Client: The target is a thioesterase domain-containing protein from Bacteria candidate phyla.

Target sequence: MKPRAVPTHTTTVKARWGDTDPAGIVFYPRFYEWYDLGTETLFESLGLPWPEMFPREAIVGVPIIESGSTFMAPIRYGDEVNIRSTVVWVKEKTFRMEHEITVGTTLCARGFEVRAWVARPATADERRRATPIPEHISCLLKTPAR

Starting binder sequence: DDSIERARPVVVEERRGRFVVRVEVSVEYDRRRRILSIRQRLLDVDFDSFDALRGPDRRRVEVELPSRTVFVVIDLLLILR

The two are predicted to dock like this:
């Protein structure tokens, strides 16, 4: 049985003056903010907007436990930035996002995030902990957006 | 033909009250391809400590490689989402 295509979504932003250093080149922490935005918009494209999903599923969120980025080309003020985000795997309590940042045809960066599914404690004294991703969520994260 | 430069990973520690957050930062530079890679990994994963990190909390780390100095900025607020 062949693996099915994985969910992917493209988010577009413009590199703004406040994103750049004095040379007009985008400061690298902005890329991590763009990866985070890409993850949120991908979830929205799957019918999982975070403001609705978090309370419905009784989670505090999907915090990052590891992230990284490789930078191949600079991005400059005024560039139209495409963030292509993909769910590359889903495990019991965690999942991995991979992102490609392009301007036109130029590949500028590749990033990743490993995130945990963290349940809201039933009481204020209980600890926040990673818990299994519900099957209905896990299935959506493995199925391309319509 | 070893073109990859790596620094020893740096552990950044931030204390807020009784909570301690530790982040391991790894930097690699491929001299031949001119590609910089930065990785950040949360150590001792304790999700209760994230509430103590609310507010501005950036740490700057200077990493020395044979061919260059890399400045890494860790923004702990992005982890909370």
């Amino acid at each position: 049985m062949k693996p099915r295509a994985v969910p992917t979504h493209t988010t577009t932003v413009k590199a703004r003056w406040g994103d750049t250093d004095p040379a007009g080149i985008v400061f690298y922490p902005r890329f991590y903010e763009w990866y985070d935005l890409g993850t949120e918009t991908l979830f929205e494209s799957l019918g999982l907007p975070w403001p609705e999903m978090f309370p419905r599923e009784a989670i505090v969120g999907v915090p990052i436990i590891e992230s990284g980025s490789t930078f191949m080309a600079p991005i400059r003020y005024g560039d139209e930035v495409n963030i292509r985000s993909t769910v590359v795997w889903v495990k019991e309590k965690t999942f991995r996002m991979e992102h490609e940042i392009t301007v036109g045809t130029t590949l500028c960066a590749r990033g990743f995030e490993v995130r945990a599914w963290v349940a809201r404690p039933a009481t204020a004294d209980e600890r926040r902990r990673a818990t299994p991703i519900p099957e209905h969520i896990s299935c959506l994260l493995k199925t391309p957006a319509r | 033909d070893d073109s990859i430069e790596r620094a020893r990973p740096v552990v950044v520690e931030e204390r807020r009250g009784r909570f301690v957050v530790r982040v391991e930062v790894s930097v690699e530079y491929d001299r031949r391809r001119r590609i910089l890679s930065i990785r950040q990994r949360l150590l001792d994963v304790d999700f209760d400590s994230f509430d103590a990190l609310r507010g501005p909390d950036r740490r700057r780390v200077e990493v020395e490689l044979p061919s260059r100095t890399v400045f890494v900025v860790i923004d702990l607020l992005l982890i909370l989402r």

Consultant: All structures and binding effects here are computed rather than measured, so they may be mistaken.

Client: With the starting binder as the baseline, what does F47Y/R81L do?

Consultant: Predicted affinity decreases sharply. In the baseline, binder F47 sits among target P63, I65, A116, V118 and the R128 to A130 loop, while binder R81 forms salt bridges with target D36 and E40. The mutant cannot be placed reliably. A hydroxyl in a largely nonpolar pocket could hurt, as could losing the positive charge, but the edits cannot be separated.

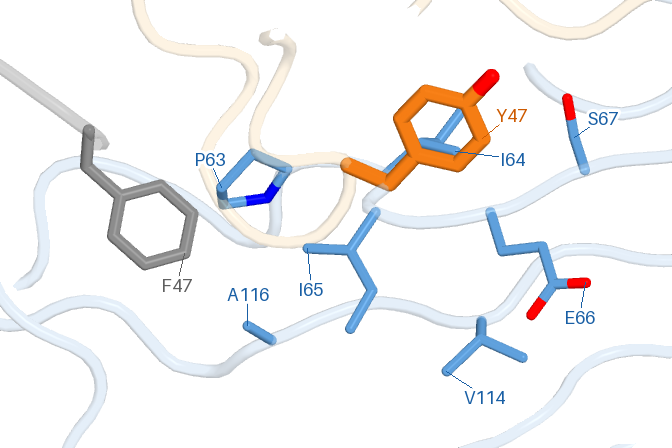
F47Y overlaid on the baseline pose near target P63, I65 and A116, with the old side chain gray, the new one orange and target residues blue. Each close-up shows one of several predicted models, with close polar atoms joined by dashes; the discussion ignores those that don't recur across predictions.

Client: What about R41Y?

Consultant: It ranks far lower. This binder strand position lies against target E66 with either side chain, so the contacts do not explain the drop. Arginine's positive charge may suit that acidic neighbour better than a neutral ring.

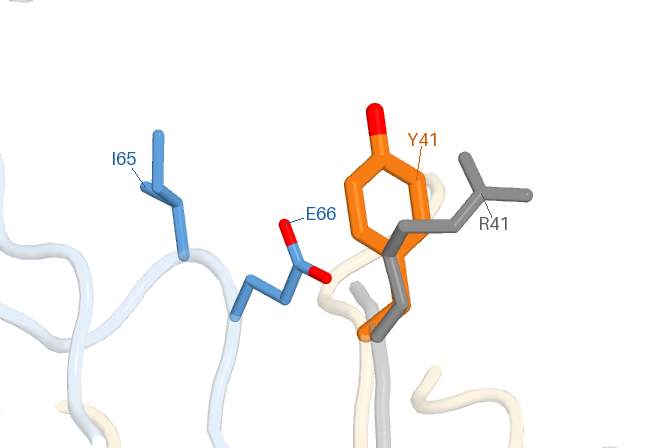
R41Y beside target I65 and E66.

Client: How does R39L/R81K fare?

Consultant: The pair is predicted to be very damaging, and the mutant's position on the target is uncertain. Leucine cannot keep binder R39's salt bridge to target E66. Lysine keeps the charge at the binder's tail, but may span target D36 and E40 less well than arginine's broad tip. Either edit could be responsible.

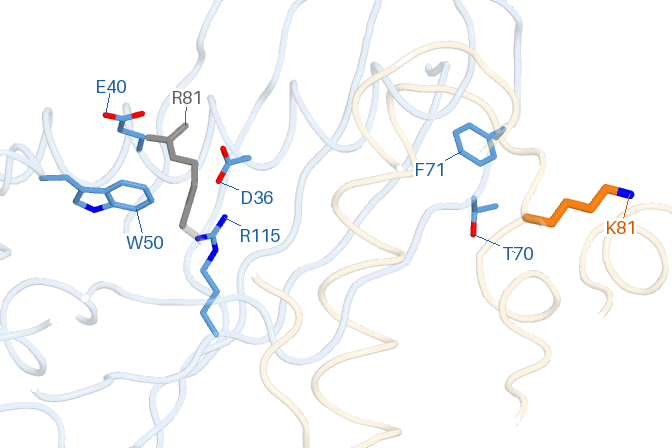
R81K overlaid on the baseline pose near target D36, E40 and W50.

Client: And I38W/R39K?

Consultant: It is predicted to be tolerated, with no real gain, so the baseline stays. Binder W38 still touches target Y28 and F71, and rests against Y32 in place of a hydrogen bond to it. Binder K39 preserves the salt bridge to target E66 and the contact with F112. Keeping one residue hydrophobic and the other positive plausibly keeps their roles intact.

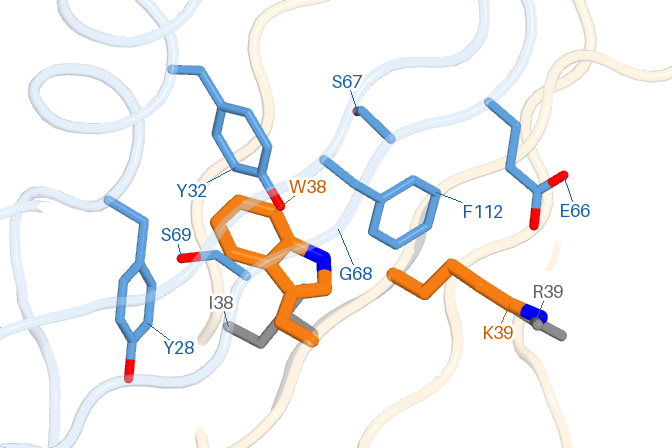
I38W/R39K with target Y28, Y32, E66 and F112.

Client: What happens with R39T/D51Y?

Consultant: This mutant ranks about level and is not kept. The short threonine loses the salt bridge to target E66 and only grazes F112. In the binder's helix, Y51 lies against target R128, where aspartate makes a salt bridge. A flat result can mean two neutral edits or two that cancel.

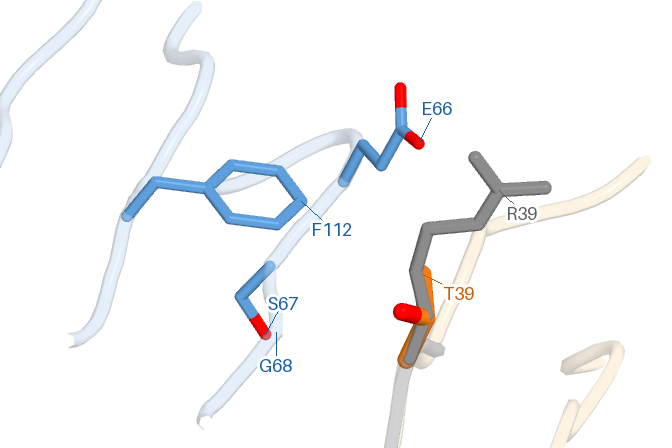
R39T near target E66, S67, G68 and F112.

Client: Does V73A change anything?

Consultant: Predicted affinity is essentially unchanged. Alanine gives up valine's contact with target P29 but keeps the backbone hydrogen bond to target Y28. The P29 contact therefore seems to contribute little, and the baseline keeps valine.

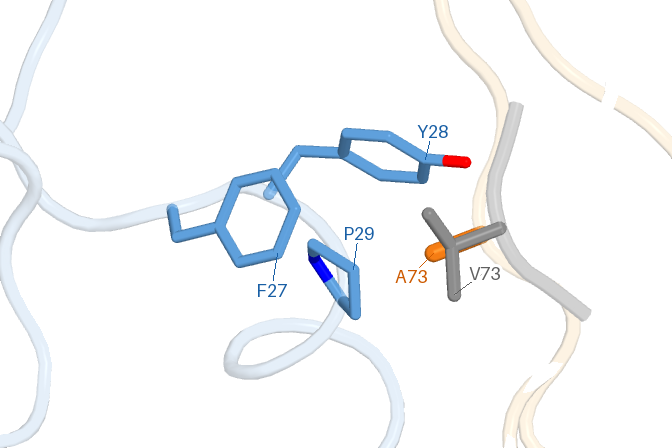
V73A beside target F27, Y28 and P29.

Client: What does D51Y do alone?

Consultant: Predicted affinity increases greatly, and this mutant becomes the baseline. Tyrosine trades the salt bridge with target R128 for packing against V60 and R128, while binder D48 picks up a salt bridge to R128. The binder apparently gains nonpolar contact without leaving that charge unpaired. This also suggests that R39T cancels the benefit when the two edits come together.

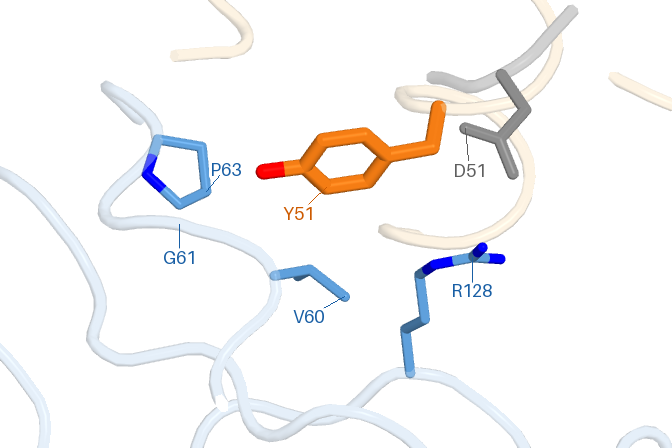
D51Y among target V60, G61, P63 and R128.

Client: From that baseline, how does S37Y/F47Q do?

Consultant: The modelled interaction gets much weaker. Binder Y37 lies against target S69 and T70 but loses serine's hydrogen bond to T70. Binder Q47 hydrogen bonds to target R129 yet abandons P63, I65, A116 and V118, and binder D48 loses its bonds to target R128. Emptying the hydrophobic pocket is a likely cause, though S37Y may contribute.

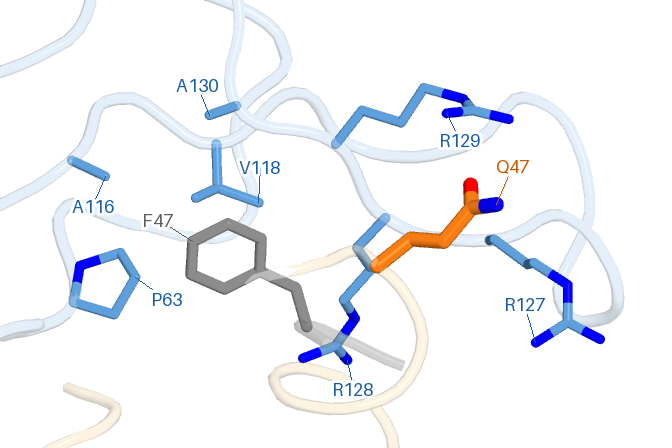
F47Q with target P63, A116, V118 and R127 to A130.

Client: What about I38T/F47V?

Consultant: It is computed to be unfavorable. Binder T38 keeps its backbone bonds and adds a hydrogen bond to target Y32, but no longer packs against target Y28 and F71. Binder V47 scarcely reaches the target, and neighbouring D48 loses its salt bridge to target R127. Both edits shrink hydrophobic side chains, so both may share the cost.

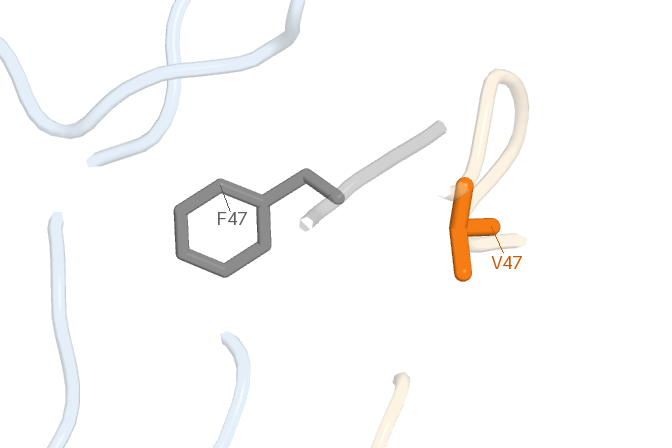
F47V with the baseline binder overlaid on the mutant's pose and no target residue close enough to draw.

Client: And R39T/L42F?

Consultant: The modelled interaction is about as strong as before, so neither edit is kept. Binder T39 again lacks the salt bridge to target E66. Binder F42 keeps its backbone pairing with target I65 and extends its side-chain contact to I64. That added packing might offset the lost charge, but no mutant isolates L42F.

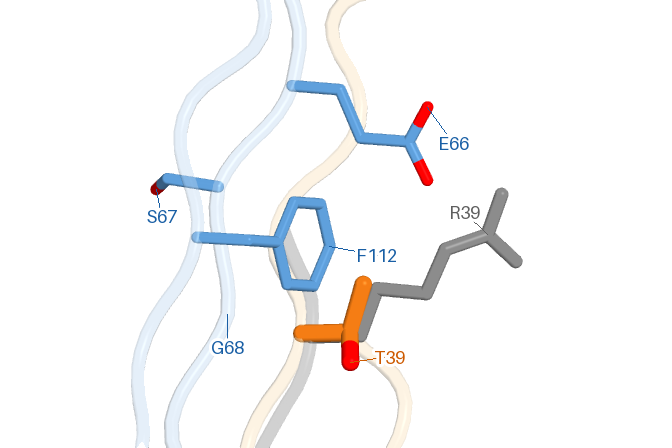
R39T beside target E66, S67, G68 and F112.

Client: What is the result for R34I/R58D?

Consultant: This mutant ranks far lower, with no dependable model of the complex. In the baseline, binder R58 forms a salt bridge with target E33, so aspartate there would plausibly turn attraction into repulsion. Binder R34 only brushes target F71, but its replacement could matter too.

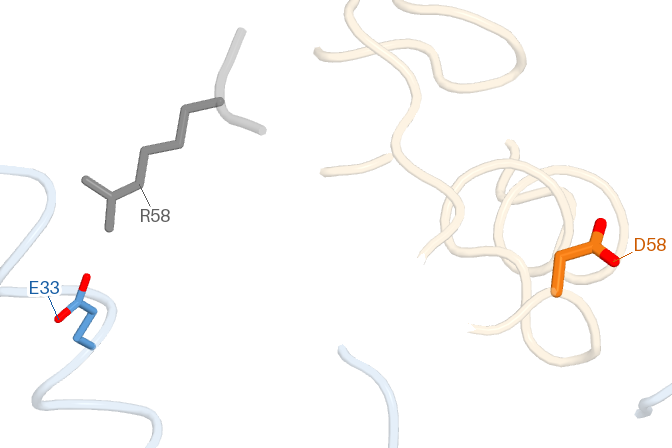
R58D overlaid on the baseline pose near target E33.

Client: How about E14F/F71L in the binder?

Consultant: The pair is predicted to be advantageous and joins the baseline. Binder position 14 has no lasting target contact before or after, and binder L71 only skims target F27 and Y28, much as phenylalanine skims Y28. Elsewhere, binder Q40 gains packing and a hydrogen bond with target S67. The effect may be indirect, and neither edit can be credited alone.

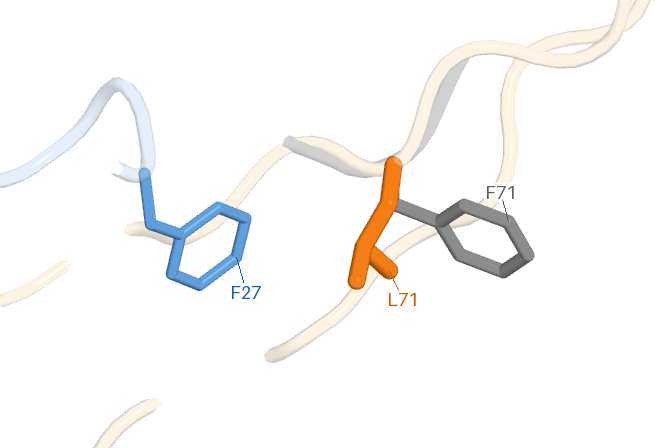
Binder edit F71L near target F27.

Client: What does F47A/I79W do?

Consultant: Predicted affinity decreases. Binder A47 retains only target R128 from phenylalanine's pocket. Binder W79 keeps its backbone bond to target I64 and spreads onto I65 and E66, while binder Q40 loses its added contacts with target S67. The larger tail residue apparently cannot make up for the vacated pocket.

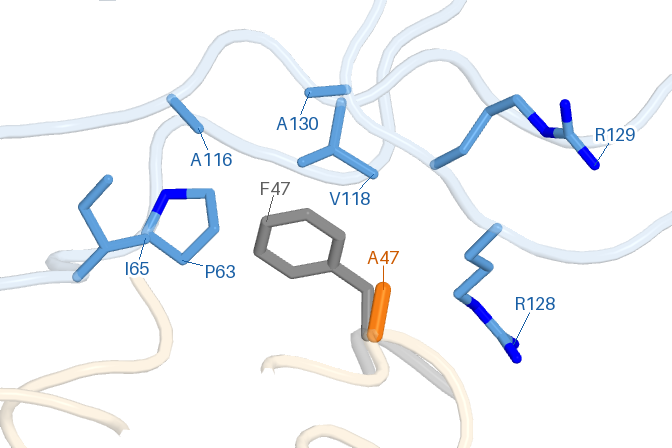
F47A among target P63, I65, A116, V118 and R128 to A130.

Client: And L36N/I79F?

Consultant: It is computed to be roughly neutral, and the baseline stands. Binder N36 loses side-chain packing with target F71 but keeps the backbone hydrogen bond. Binder F79 holds target I64 just as isoleucine does. These positions may depend mainly on backbone pairing, which many side chains can support.

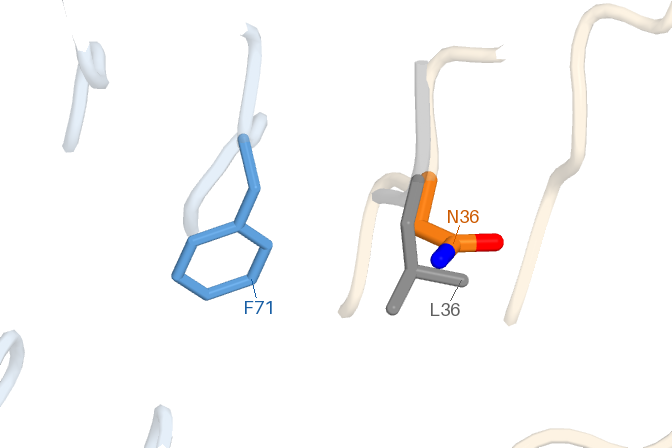
L36N beside target F71.

Client: What happens with R34F?

Consultant: It is computed to be strongly unfavorable. Both side chains hardly meet target F71, so local contacts do not explain it. Elsewhere, packing is lost between binder I35 and target M72, binder Q40 and target S67, and binder Y51 and target R128. R34 may help maintain the binder's shape or seating.

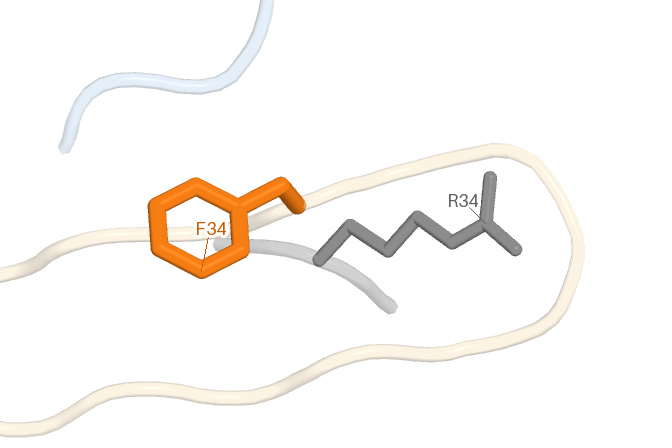
R34F, with no target residue close enough to draw.

Client: How does F50L/L80A fare?

Consultant: The modelled interaction gets stronger, and both edits enter the baseline. Binder L50 rests against target P63 as phenylalanine does, and binder position 80 remains at the fringe of that proline. New packing joins binder L36, R39 and D48 to target Y28, E66 and R128 respectively, although binder I38 and Q40 lose some contacts. Smaller side chains may let the binder settle better, but their separate effects are unknown.

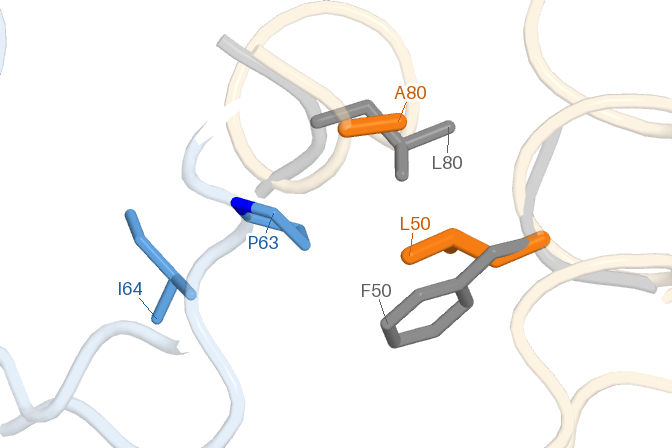
F50L/L80A near target P63 and I64.

Client: What about L36F?

Consultant: It ranks about the same and is not carried forward. Binder F36 keeps both the backbone bond and the packing with target F71. It loses target Y28, which binder I38 touches instead, so the neighbours seem able to share that role.

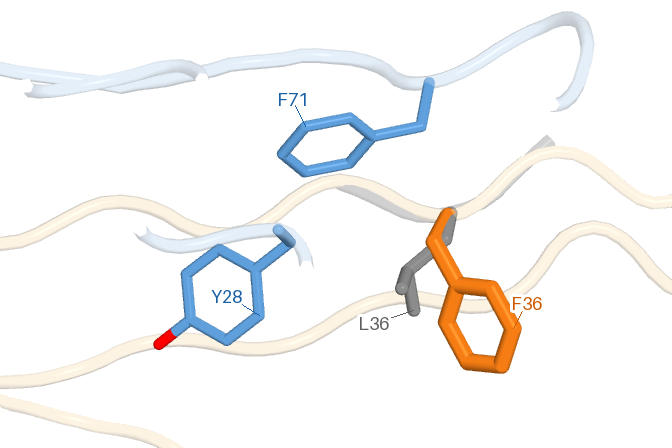
L36F with target Y28 and F71.

Client: And P56A/D75N?

Consultant: Predicted affinity hardly moves, leaving the baseline in place. Binder loop position 56 has no persistent target contact either way. Asparagine removes binder D75's negative charge near target E33 but forms no stable contact of its own. That repulsion may be mild, perhaps screened by water.

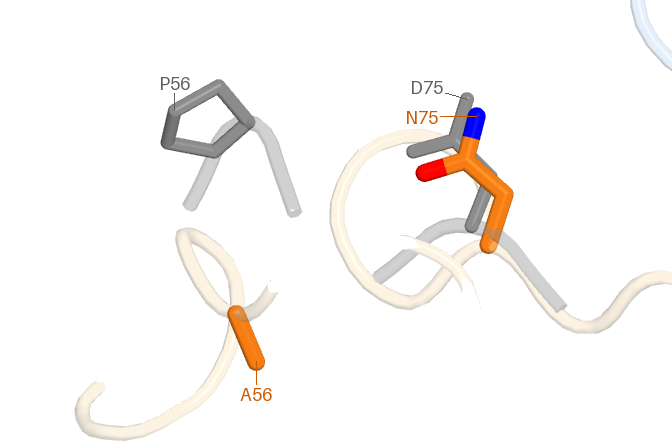
P56A/D75N, with no target residue close enough to draw.

Client: Which design ranks highest overall?

Consultant: The binder carrying E14F/F50L/D51Y/F71L/L80A, whose predicted affinity is far above that of the start and whose interface is modelled with confidence.

Its sequence: DDSIERARPVVVEFRRGRFVVRVEVSVEYDRRRRILSIRQRLLDVDFDSLYALRGPDRRRVEVELPSRTVLVVIDLLLIAR

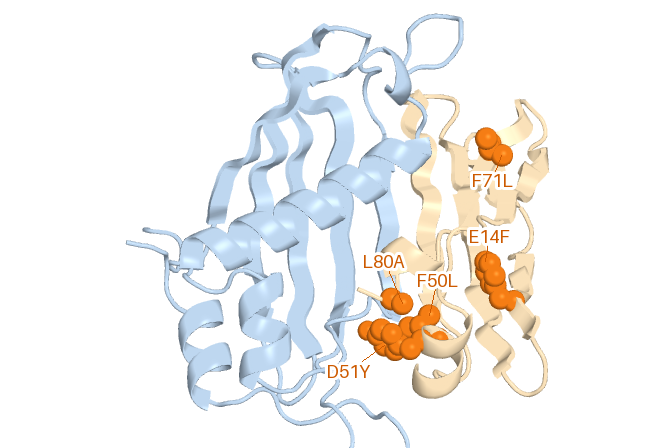
The whole final complex, with the target pale blue, the binder pale orange and side chains that differ from the start as orange spheres.

Client: What does this target want from a binder?

Consultant: The predictions favor a backbone framework in which binder L36, I38, Q40 and L42 pair with target F71, S69, S67 and I65, while binder I79 and R81 pair with target I64 and V62. In the binder's helix, they favor phenylalanine at 47 for the pocket around target P63, I65, A116 and V118, and tyrosine over aspartate at 51, beside target V60 and P63. The pairs F50L/L80A and E14F/F71L are also favored, for less clear reasons.

Around that core, the preferred model matches charges: binder R39 and R41 by target E66, binder R58 by target E33, binder R81 by target D36 and E40, and binder D46 and D48 by the target's R127 and R128 loop. Binder positions 36 and 73 look permissive, and lysine appears acceptable at 39.

The predictions argue against aromatic replacements for binder R34 or R41, however modest their contacts look. Every mutant that alters binder F47, R58 or R81 also ranks lower, so smaller or more polar residues at 47, an acid at 58 and replacements at 81 look best avoided, although that evidence comes only from paired edits.